User: How does a helical binder grip a surface where small nonpolar patches lie among threonines, charged side chains and exposed backbone? That is the problem at this site on a bacterial fluoroacetyl-CoA-specific thioesterase-like domain-containing protein.

The target: MRTPIAVGETHTMTYVVPDNRCVPDVFPESPEFQTVPRVFATAYMVGAAEWACMEALRPHLEDGETSVGVHVDLSHTAATLPGMTVRYECTVSQVEGRTIWWDVQAFDDLGPIGSGRHARAVLDQERFLAGVDKRADQAGVSRVPR

The starting minibinder, 81 residues long: HHNDEREEELRKEWIRKRQEIQREKHDDIMKYEKKLRKKVKKEGRSNEEFNEEFVKKAFELAKEYREKEDELHEEYRKKLQ

Here is the predicted structure of the unmutated complex.
């Protein structure tokens, strides 16, 4: 890694919720998802939490390093509407070799909307892709485009 | 000990300056969102058209601010040496 990442290191990311990150948008083909009111989807809320941790980690990565999510444990406890801002506060809680853990808290303009933990593993991108290619060949599907 | 305190002070300053960049990015995104929403309403255009233009601009802004963050992080990295 380019610089060490330390327990207690904090990062804040803000995310203005677009109109098309609501529950029905997650699976347009799902009749079940189309029955839910247009509020910020938990799937996108979780994805934005991952994004915040990816931002926190990015400066510490060397060229040719990537990270993959290996754990998500988040509660989503309030409904946020499009046009509102969500603020993610991520704190490094543990460093286990090349696996980084964050405590994540999320707030909208009116207060807390979720919290929990996320972990990412730092990997060599070429080695990771070689393993993915092997899986693609074994499954008889196209390899990831380069 | 003395190096630990110095490095902690450098890390705190880097985090503080990074937060400033994040605030500037947020302000630019919000300003653009408001401007675009007024334009789309005035022209009677769809929410789909709004979303497409907004996401494109948000991506461009994120890239510009990434460059600022990279410069800031390089300054921090050099001071750690």

Model: Its two helices have to cover those patches while supplying partners for the polar groups they take out of water. However believable they seem, all the structures and binding outcomes here are computed, not measured. Mutations always refer to the binder, and the partners a binder residue touches belong to the target.

User: Trp14 in helix 1 rests against target Glu9, Pro59 and His60. In helix 2, His73 hydrogen-bonds to Thr3 and the Pro59 backbone, and Arg77 touches Arg2 and Thr3. Does the design bind better with W14Y, H73K and R77K?

Model: No, it is predicted to bind far worse, and no reliable pose emerges. Disturbing several neighboring contacts at once may be too much.

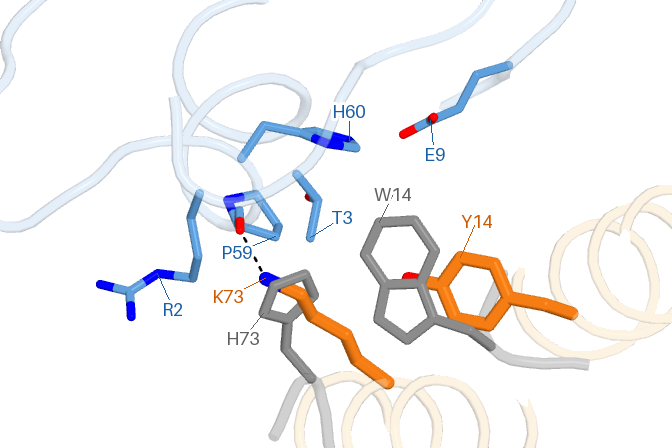
H73K and W14Y near target Thr3, Glu9 and Pro59, with old side chains gray, new ones orange and target residues blue. In every panel, a dashed line is a polar contact in that particular model; the text goes by what most predictions agree on, which may be fewer bonds.

User: Binder Arg18, in helix 1, touches His11 and Pro59 and bonds to the Glu55 backbone; Phe54, in helix 2, covers Val16. If we make R18L and F54M, plus H73F beside Thr3, do we lose affinity?

Model: Yes, predicted affinity falls sharply, leaving the binder's placement uncertain. Leucine and phenylalanine cannot make the old side-chain hydrogen bonds, which may contribute.

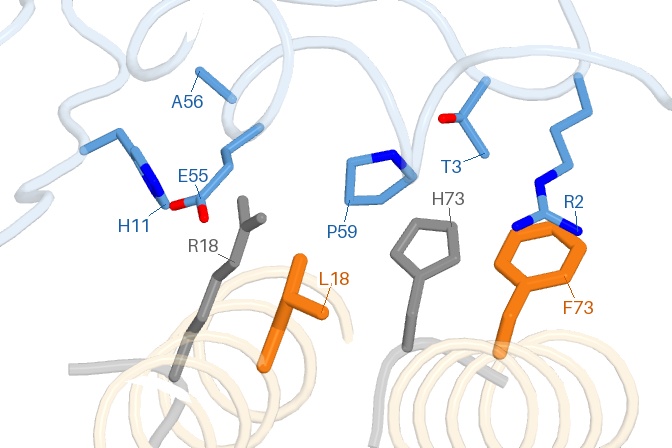
H73F and R18L with target Thr3, His11, Glu55 and Pro59.

User: In helix 1, Gln22 touches target His11 and Ile29 touches Val16, while Phe59 in helix 2 has no steady partner. Does the Q22D, I29V, F59E variant retain less affinity than the incumbent, our best design so far?

Model: Yes, it is expected to retain far less, with no convincing complex. Aspartate may be unwelcome near the target's acidic Glu55.

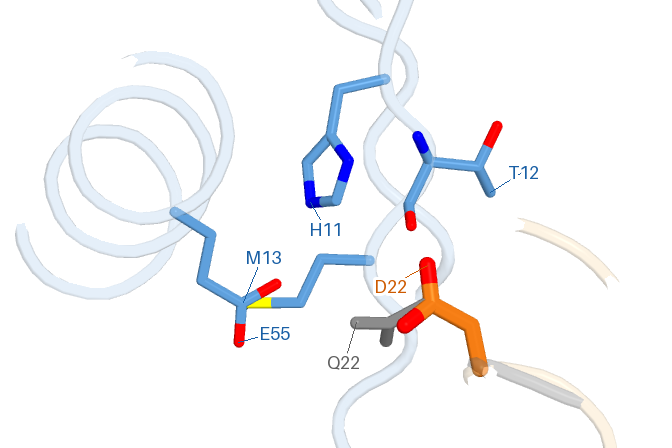
Q22D overlaid on the earlier pose, near target His11 and Glu55.

User: Binder Trp14 and Ile15 both lean on target Glu9. Is binding better with W14F and I15Y?

Model: No, it is modelled as much worse, without a dependable pose. Phenylalanine may cover too little of tryptophan's patch, or tyrosine may crowd it.

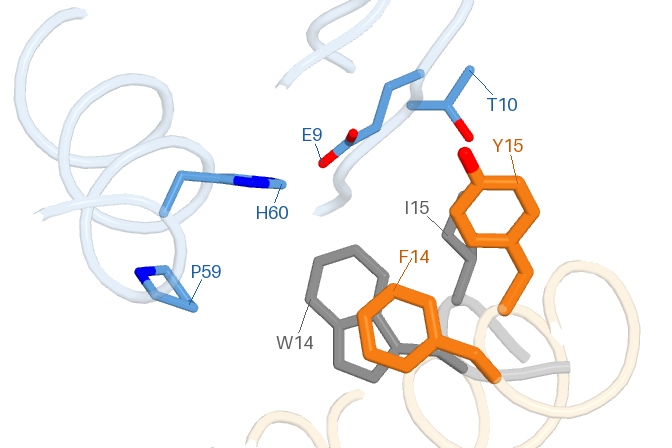
W14F and I15Y beside target Glu9, Pro59 and His60.

User: His26 in helix 1 hydrogen-bonds to target Thr14 and touches Thr85. If we make H26Q, with W14R by Pro59 and Q22L by His11, do we lose affinity?

Model: Yes, computed affinity drops steeply, and the docking is unresolved. Trading two rings for flexible chains plausibly costs packing.

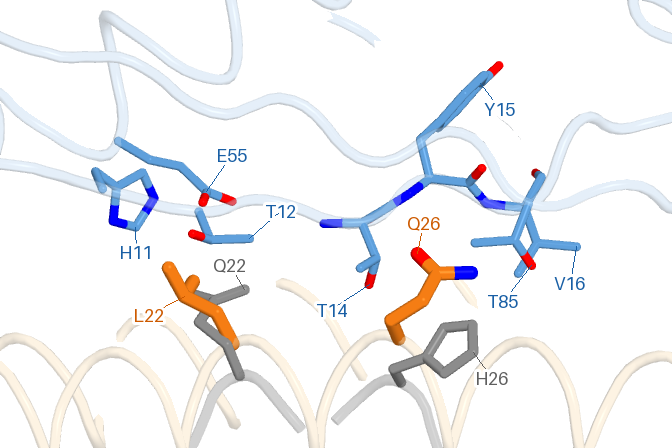
H26Q and Q22L overlaid on the earlier pose, near target His11, Thr14 and Thr85.

User: Phe50 in helix 2 grazes target Asp19. Does a variant combining F50P with I15Y by Glu9 and R18I by His11 retain less affinity?

Model: Yes, far less is predicted, and no clear binding mode appears. Proline can break a helix, and isoleucine forfeits arginine's hydrogen bond; either could matter.

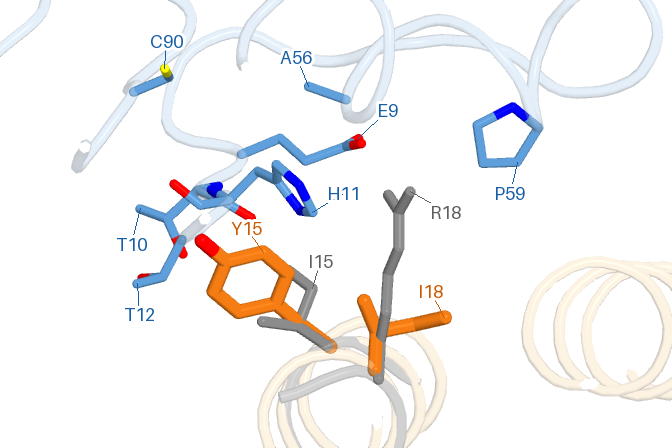
R18I and I15Y overlaid on the earlier pose, near target Glu9, His11 and Pro59.

User: Binder Gln22 lies against His11, while Glu33, farther along helix 1, has no lasting contact. Does the design bind better with Q22N and E33Q?

Model: Yes, far better in the prediction, so this replaces the start as incumbent. Gln33 hydrogen-bonds to target Asp109 and the Gly83 backbone, while Asn22 only brushes His11 and Thr12. The binder shifts: Arg18 gains a salt bridge with Glu9 and a bond to the Ala56 backbone, and Lys25 loses its bridge to Glu55. An amide can donate hydrogen bonds where glutamate would be repelled, a likely benefit, though neither mutation is tested alone.

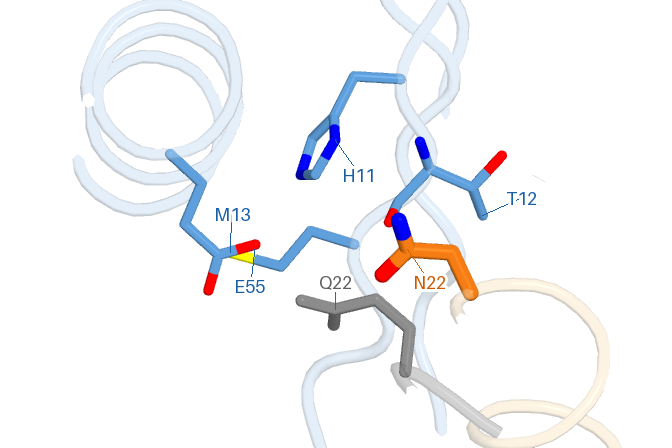
Q22N beside target His11, Thr12 and Glu55.

User: Binder Arg18 now pairs with Glu9, and His73 bonds to the Pro59 backbone. If we make R18S and H73M, do we lose affinity?

Model: Yes, the predicted loss is large, with no trustworthy pose. Serine probably cannot reach arginine's partners, and methionine's side chain donates no hydrogen bond.

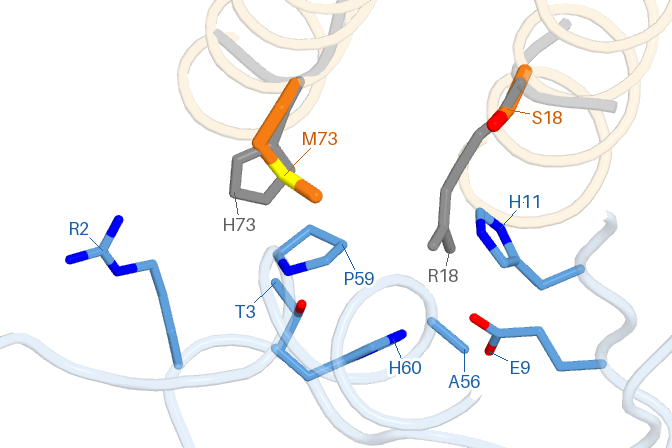
R18S and H73M overlaid on the earlier pose, near target Glu9, Ala56 and Pro59.

User: Binder Phe54 covers Val16 and Gly83, and Arg77 lies against the similarly charged Arg2. Does the F54Y, R77K variant retain less affinity than the incumbent?

Model: Yes, it is computed to retain less. Tyr54 moves to target Pro18, Lys77 has no steady partner, and the shifted binder loses His26's bond to Thr14. The added hydroxyl may fit poorly in phenylalanine's place.

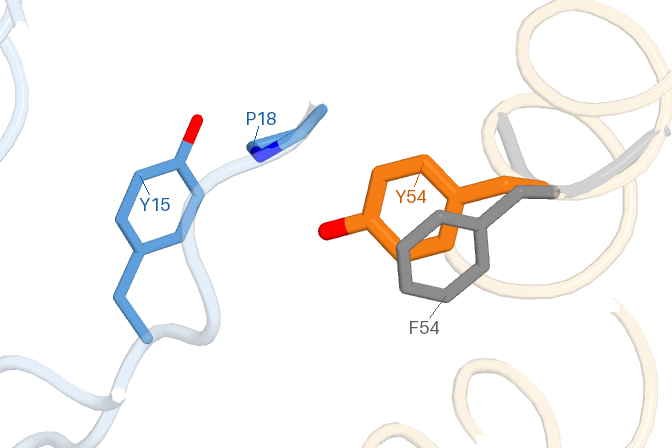
F54Y near target Tyr15 and Pro18, with the old binder overlaid on the new pose.

User: Binder Phe50 and Phe54 share target Gly83, and Arg77 touches Arg2. Is binding better with F50L, F54Y and R77Y?

Model: No, it is predicted to be far worse. Tyr54 bonds to the Val16 backbone and Tyr77 stays against Arg2, but Leu50 loses contact and Gln33 releases Asp109. The new interactions apparently do not repay those losses.

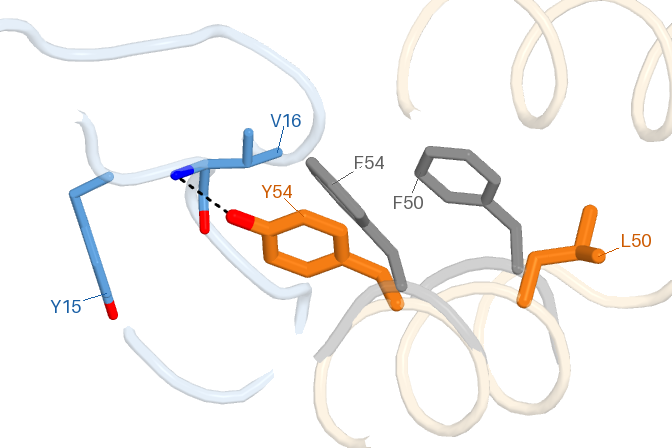
F54Y and F50L near target Tyr15 and Val16, with the old binder overlaid on the new pose.

User: Met30 in helix 1 touches target Thr85; in helix 2, Ala58 touches Val16 and Arg66 sits against Arg58. If we make M30Q, A58M and R66E, do we lose affinity?

Model: Yes, modelled affinity falls greatly, even though Glu66 removes a like-charge pairing. The pose shifts, Gln30 only skims Val16 and Thr85, and Met58 meets target Trp51. Methionine may be too bulky for alanine's space.

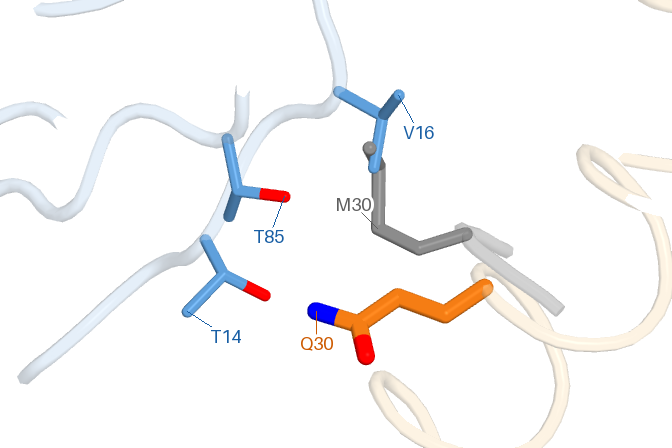
M30Q near target Val16 and Thr85, with the old binder overlaid on the new pose.

User: Binder Ile29 touches Thr14, Arg37 in helix 1 bonds to the Gly83 backbone, and Phe54 covers Val16. Does the I29H, R37H, F54M variant retain less affinity?

Model: Yes, much less is expected, and the binder cannot be placed with confidence. Histidine may lack the reach of Arg37, but no new contacts are available to check.

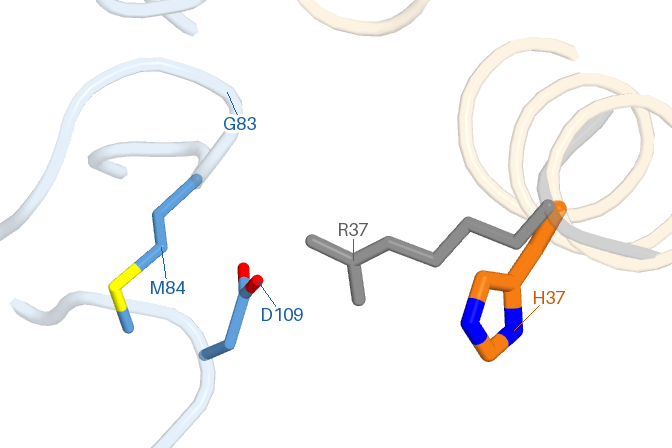
R37H overlaid on the earlier pose, near target Gly83, Met84 and Asp109.

User: Binder Trp14 covers Pro59 and His60, Asn22 brushes His11 and Thr12, and Arg77 touches Arg2. Does the design bind better with W14Y, N22Q and R77K?

Model: No, predicted binding is far worse. Gln22 bonds to His11 and the Thr12 backbone, and Lys77 touches Arg2 and Thr3, but Tyr14 hardly reaches Glu9 and Pro59. Losing tryptophan's broad ring may outweigh the extra hydrogen bonds.

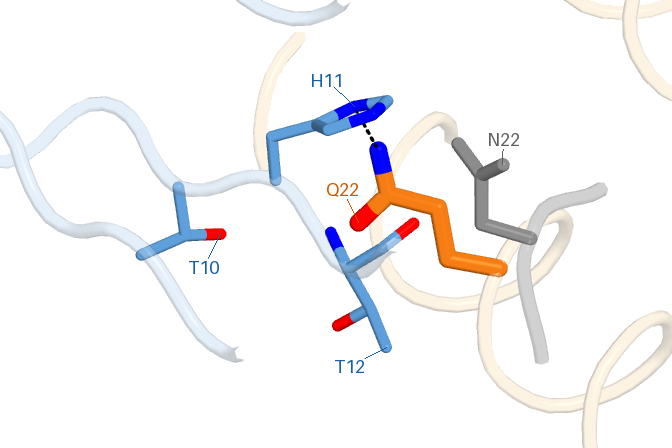
N22Q beside target Thr10, His11 and Thr12.

User: Glu48 in helix 2 grazes target Asp19. If we make E48V, along with R77D opposite Arg2, do we lose affinity?

Model: Yes, computed affinity falls heavily, with no settled pose. Both mutations remove like-charge pairings, so the contacts do not explain this result.

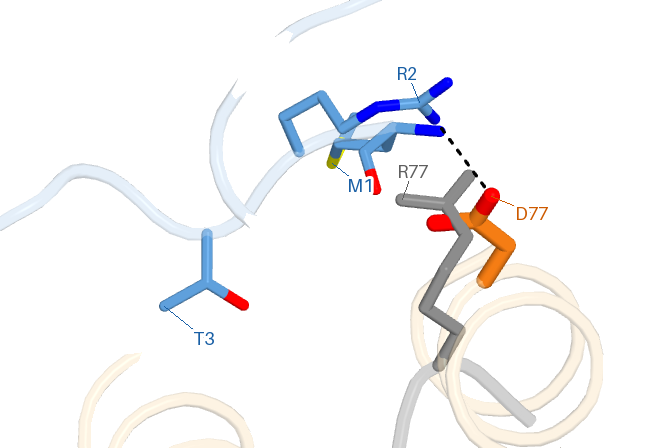
R77D beside target Met1, Arg2 and Thr3.

User: Binder Lys25 skims Glu55, His26 bonds to Thr14 and touches Arg87, and Phe54 covers Val16 and Gly83. Does the K25F, H26L, F54Y variant retain less affinity?

Model: Yes, it is predicted to retain far less, and its position is unclear. Leucine cannot keep histidine's hydrogen bond, and tyrosine may again be a poor fit.

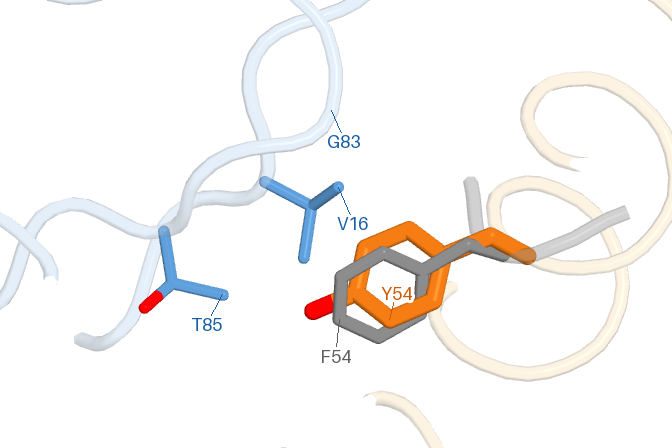
F54Y overlaid on the earlier pose, near target Val16, Gly83 and Thr85.

User: Asn51 in helix 2 hydrogen-bonds to target Asp19, one turn from where Phe54 meets Val16 and Gly83. Is binding better with N51V and F54L?

Model: Yes, it is modelled as better, making this the incumbent. Val51 nestles against Pro18, Asp19, Pro82 and Gly83, while Leu54 keeps phenylalanine's partners. Binder Gln19 also gains contact with Thr10, His11 and the Thr12 backbone. Compact nonpolar side chains probably suit these proline-bearing loops, though the two mutations' shares are unknown.

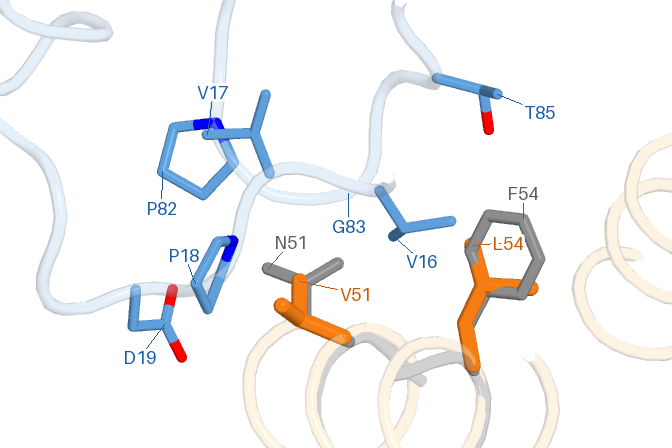
N51V and F54L among target Val16, Pro18, Asp19, Pro82 and Gly83.

User: Binder Asn22 now touches Thr12, Val51 sits between those loops, and His73 bonds to Thr3 and the Pro59 backbone. If we make N22L, V51S and H73V, do we lose affinity?

Model: Yes, a large fall is predicted. Leu22 merely grazes His11, Ser51 trades its packing for a bond to the Asp19 backbone, and Val73 touches Arg2 and Pro59 without hydrogen bonds. Arg18 also loses its bridge to Glu9, so the damage is probably distributed.

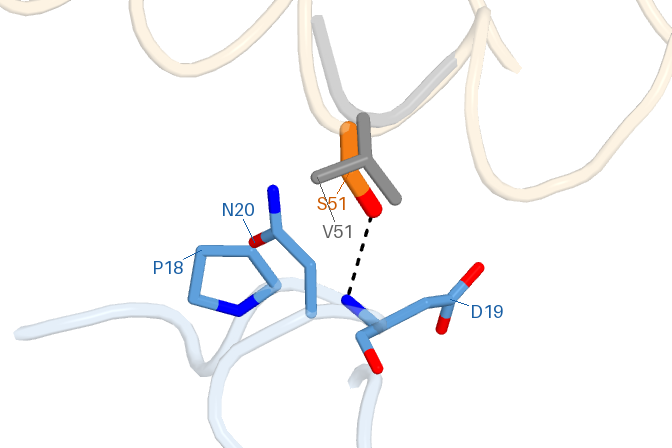
V51S near target Pro18, Asp19 and Asn20, with the old binder overlaid on the new pose.

User: In helix 1, Ile15 touches target Glu9, Ile29 touches Thr14, and Lys31 has no regular partner. Does the I15V, I29V, K31E variant retain less affinity than the incumbent?

Model: No, it is expected to hold more, and all three mutations carry forward. The valines keep the same partners and Glu31 makes no steady contact, so the contacts leave the gain unexplained.

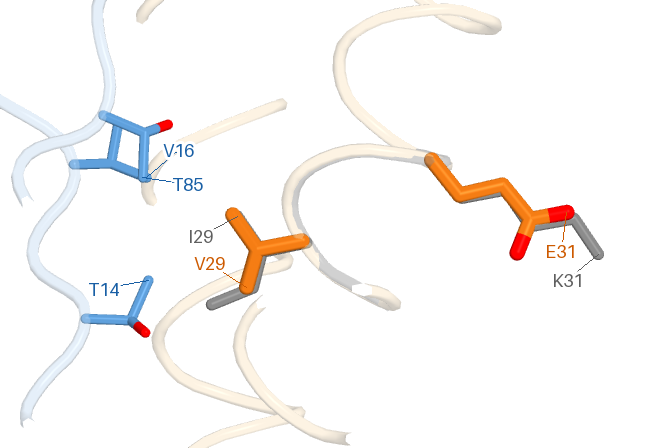
I29V and K31E with target Thr14, Val16 and Thr85.

User: Binder Phe59 still lacks a steady partner, and His73 bonds to Thr3 and the Pro59 backbone. Does the design bind better with F59E and H73Y?

Model: No, predicted binding is about the same, and the incumbent stays. Tyr73 loses the Thr3 bond but rests against Arg2 and Pro59 and keeps the backbone bond. A ring that donates a hydrogen bond seems an adequate substitute.

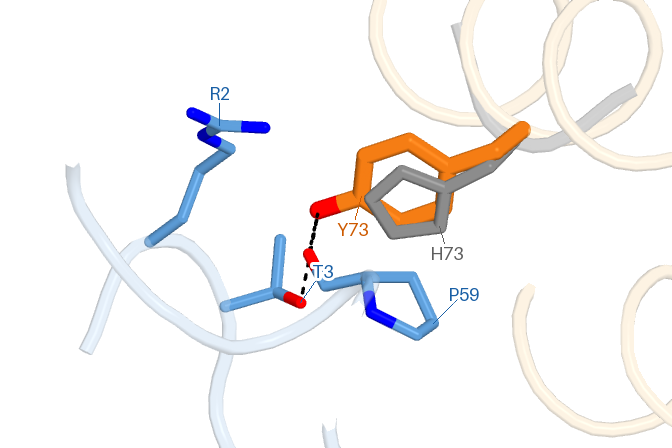
H73Y beside target Arg2, Thr3 and Pro59.

User: Which design comes out best overall?

Model: The one carrying I15V, Q22N, I29V, K31E, E33Q, N51V and F54L. It is predicted to bind far better than the start, with a confidently modelled interface.

Its sequence: HHNDEREEELRKEWVRKRQEINREKHDDVMEYQKKLRKKVKKEGRSNEEFVEELVKKAFELAKEYREKEDELHEEYRKKLQ

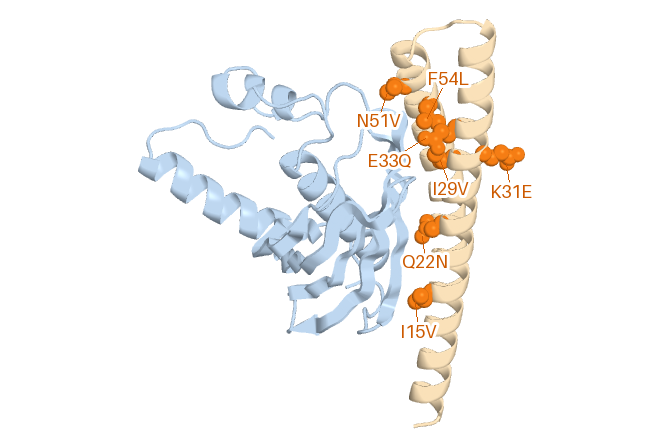
The final complex, with the target pale blue, the binder pale orange and side chains that differ from the start as orange spheres.

User: What does this target want from a binder?

Model: Along helix 1, the predictions favor a broad ring, Trp14, over target Glu9, Pro59 and His60, and a long cation, Arg18, reaching Glu9 and the Ala56 backbone. Polar side chains then follow the target's strands: Gln19 and Asn22 by His11 and Thr12, and His26 at Thr14. Beyond them, the neutral amide of Gln33 serves Gly83 and Asp109.

On helix 2, they favor compact nonpolar residues, Val51, Leu54 and Ala58, against the target patch formed by Val16, Pro18, Pro82 and Gly83. Binder Asp70 pairs with target Arg58, and position 73 suits histidine or tyrosine, either of which can bond to the Pro59 backbone.

Every variant combines mutations, so individual blame is tentative: I29V appears in both a large predicted loss and a gain. Within that limit, the predictions argue against replacing binder Trp14, Arg18, His26 or Arg77, or putting tyrosine or methionine at position 54. They also discourage giving up close packing merely to add a hydrogen bond or remove a like-charge pair.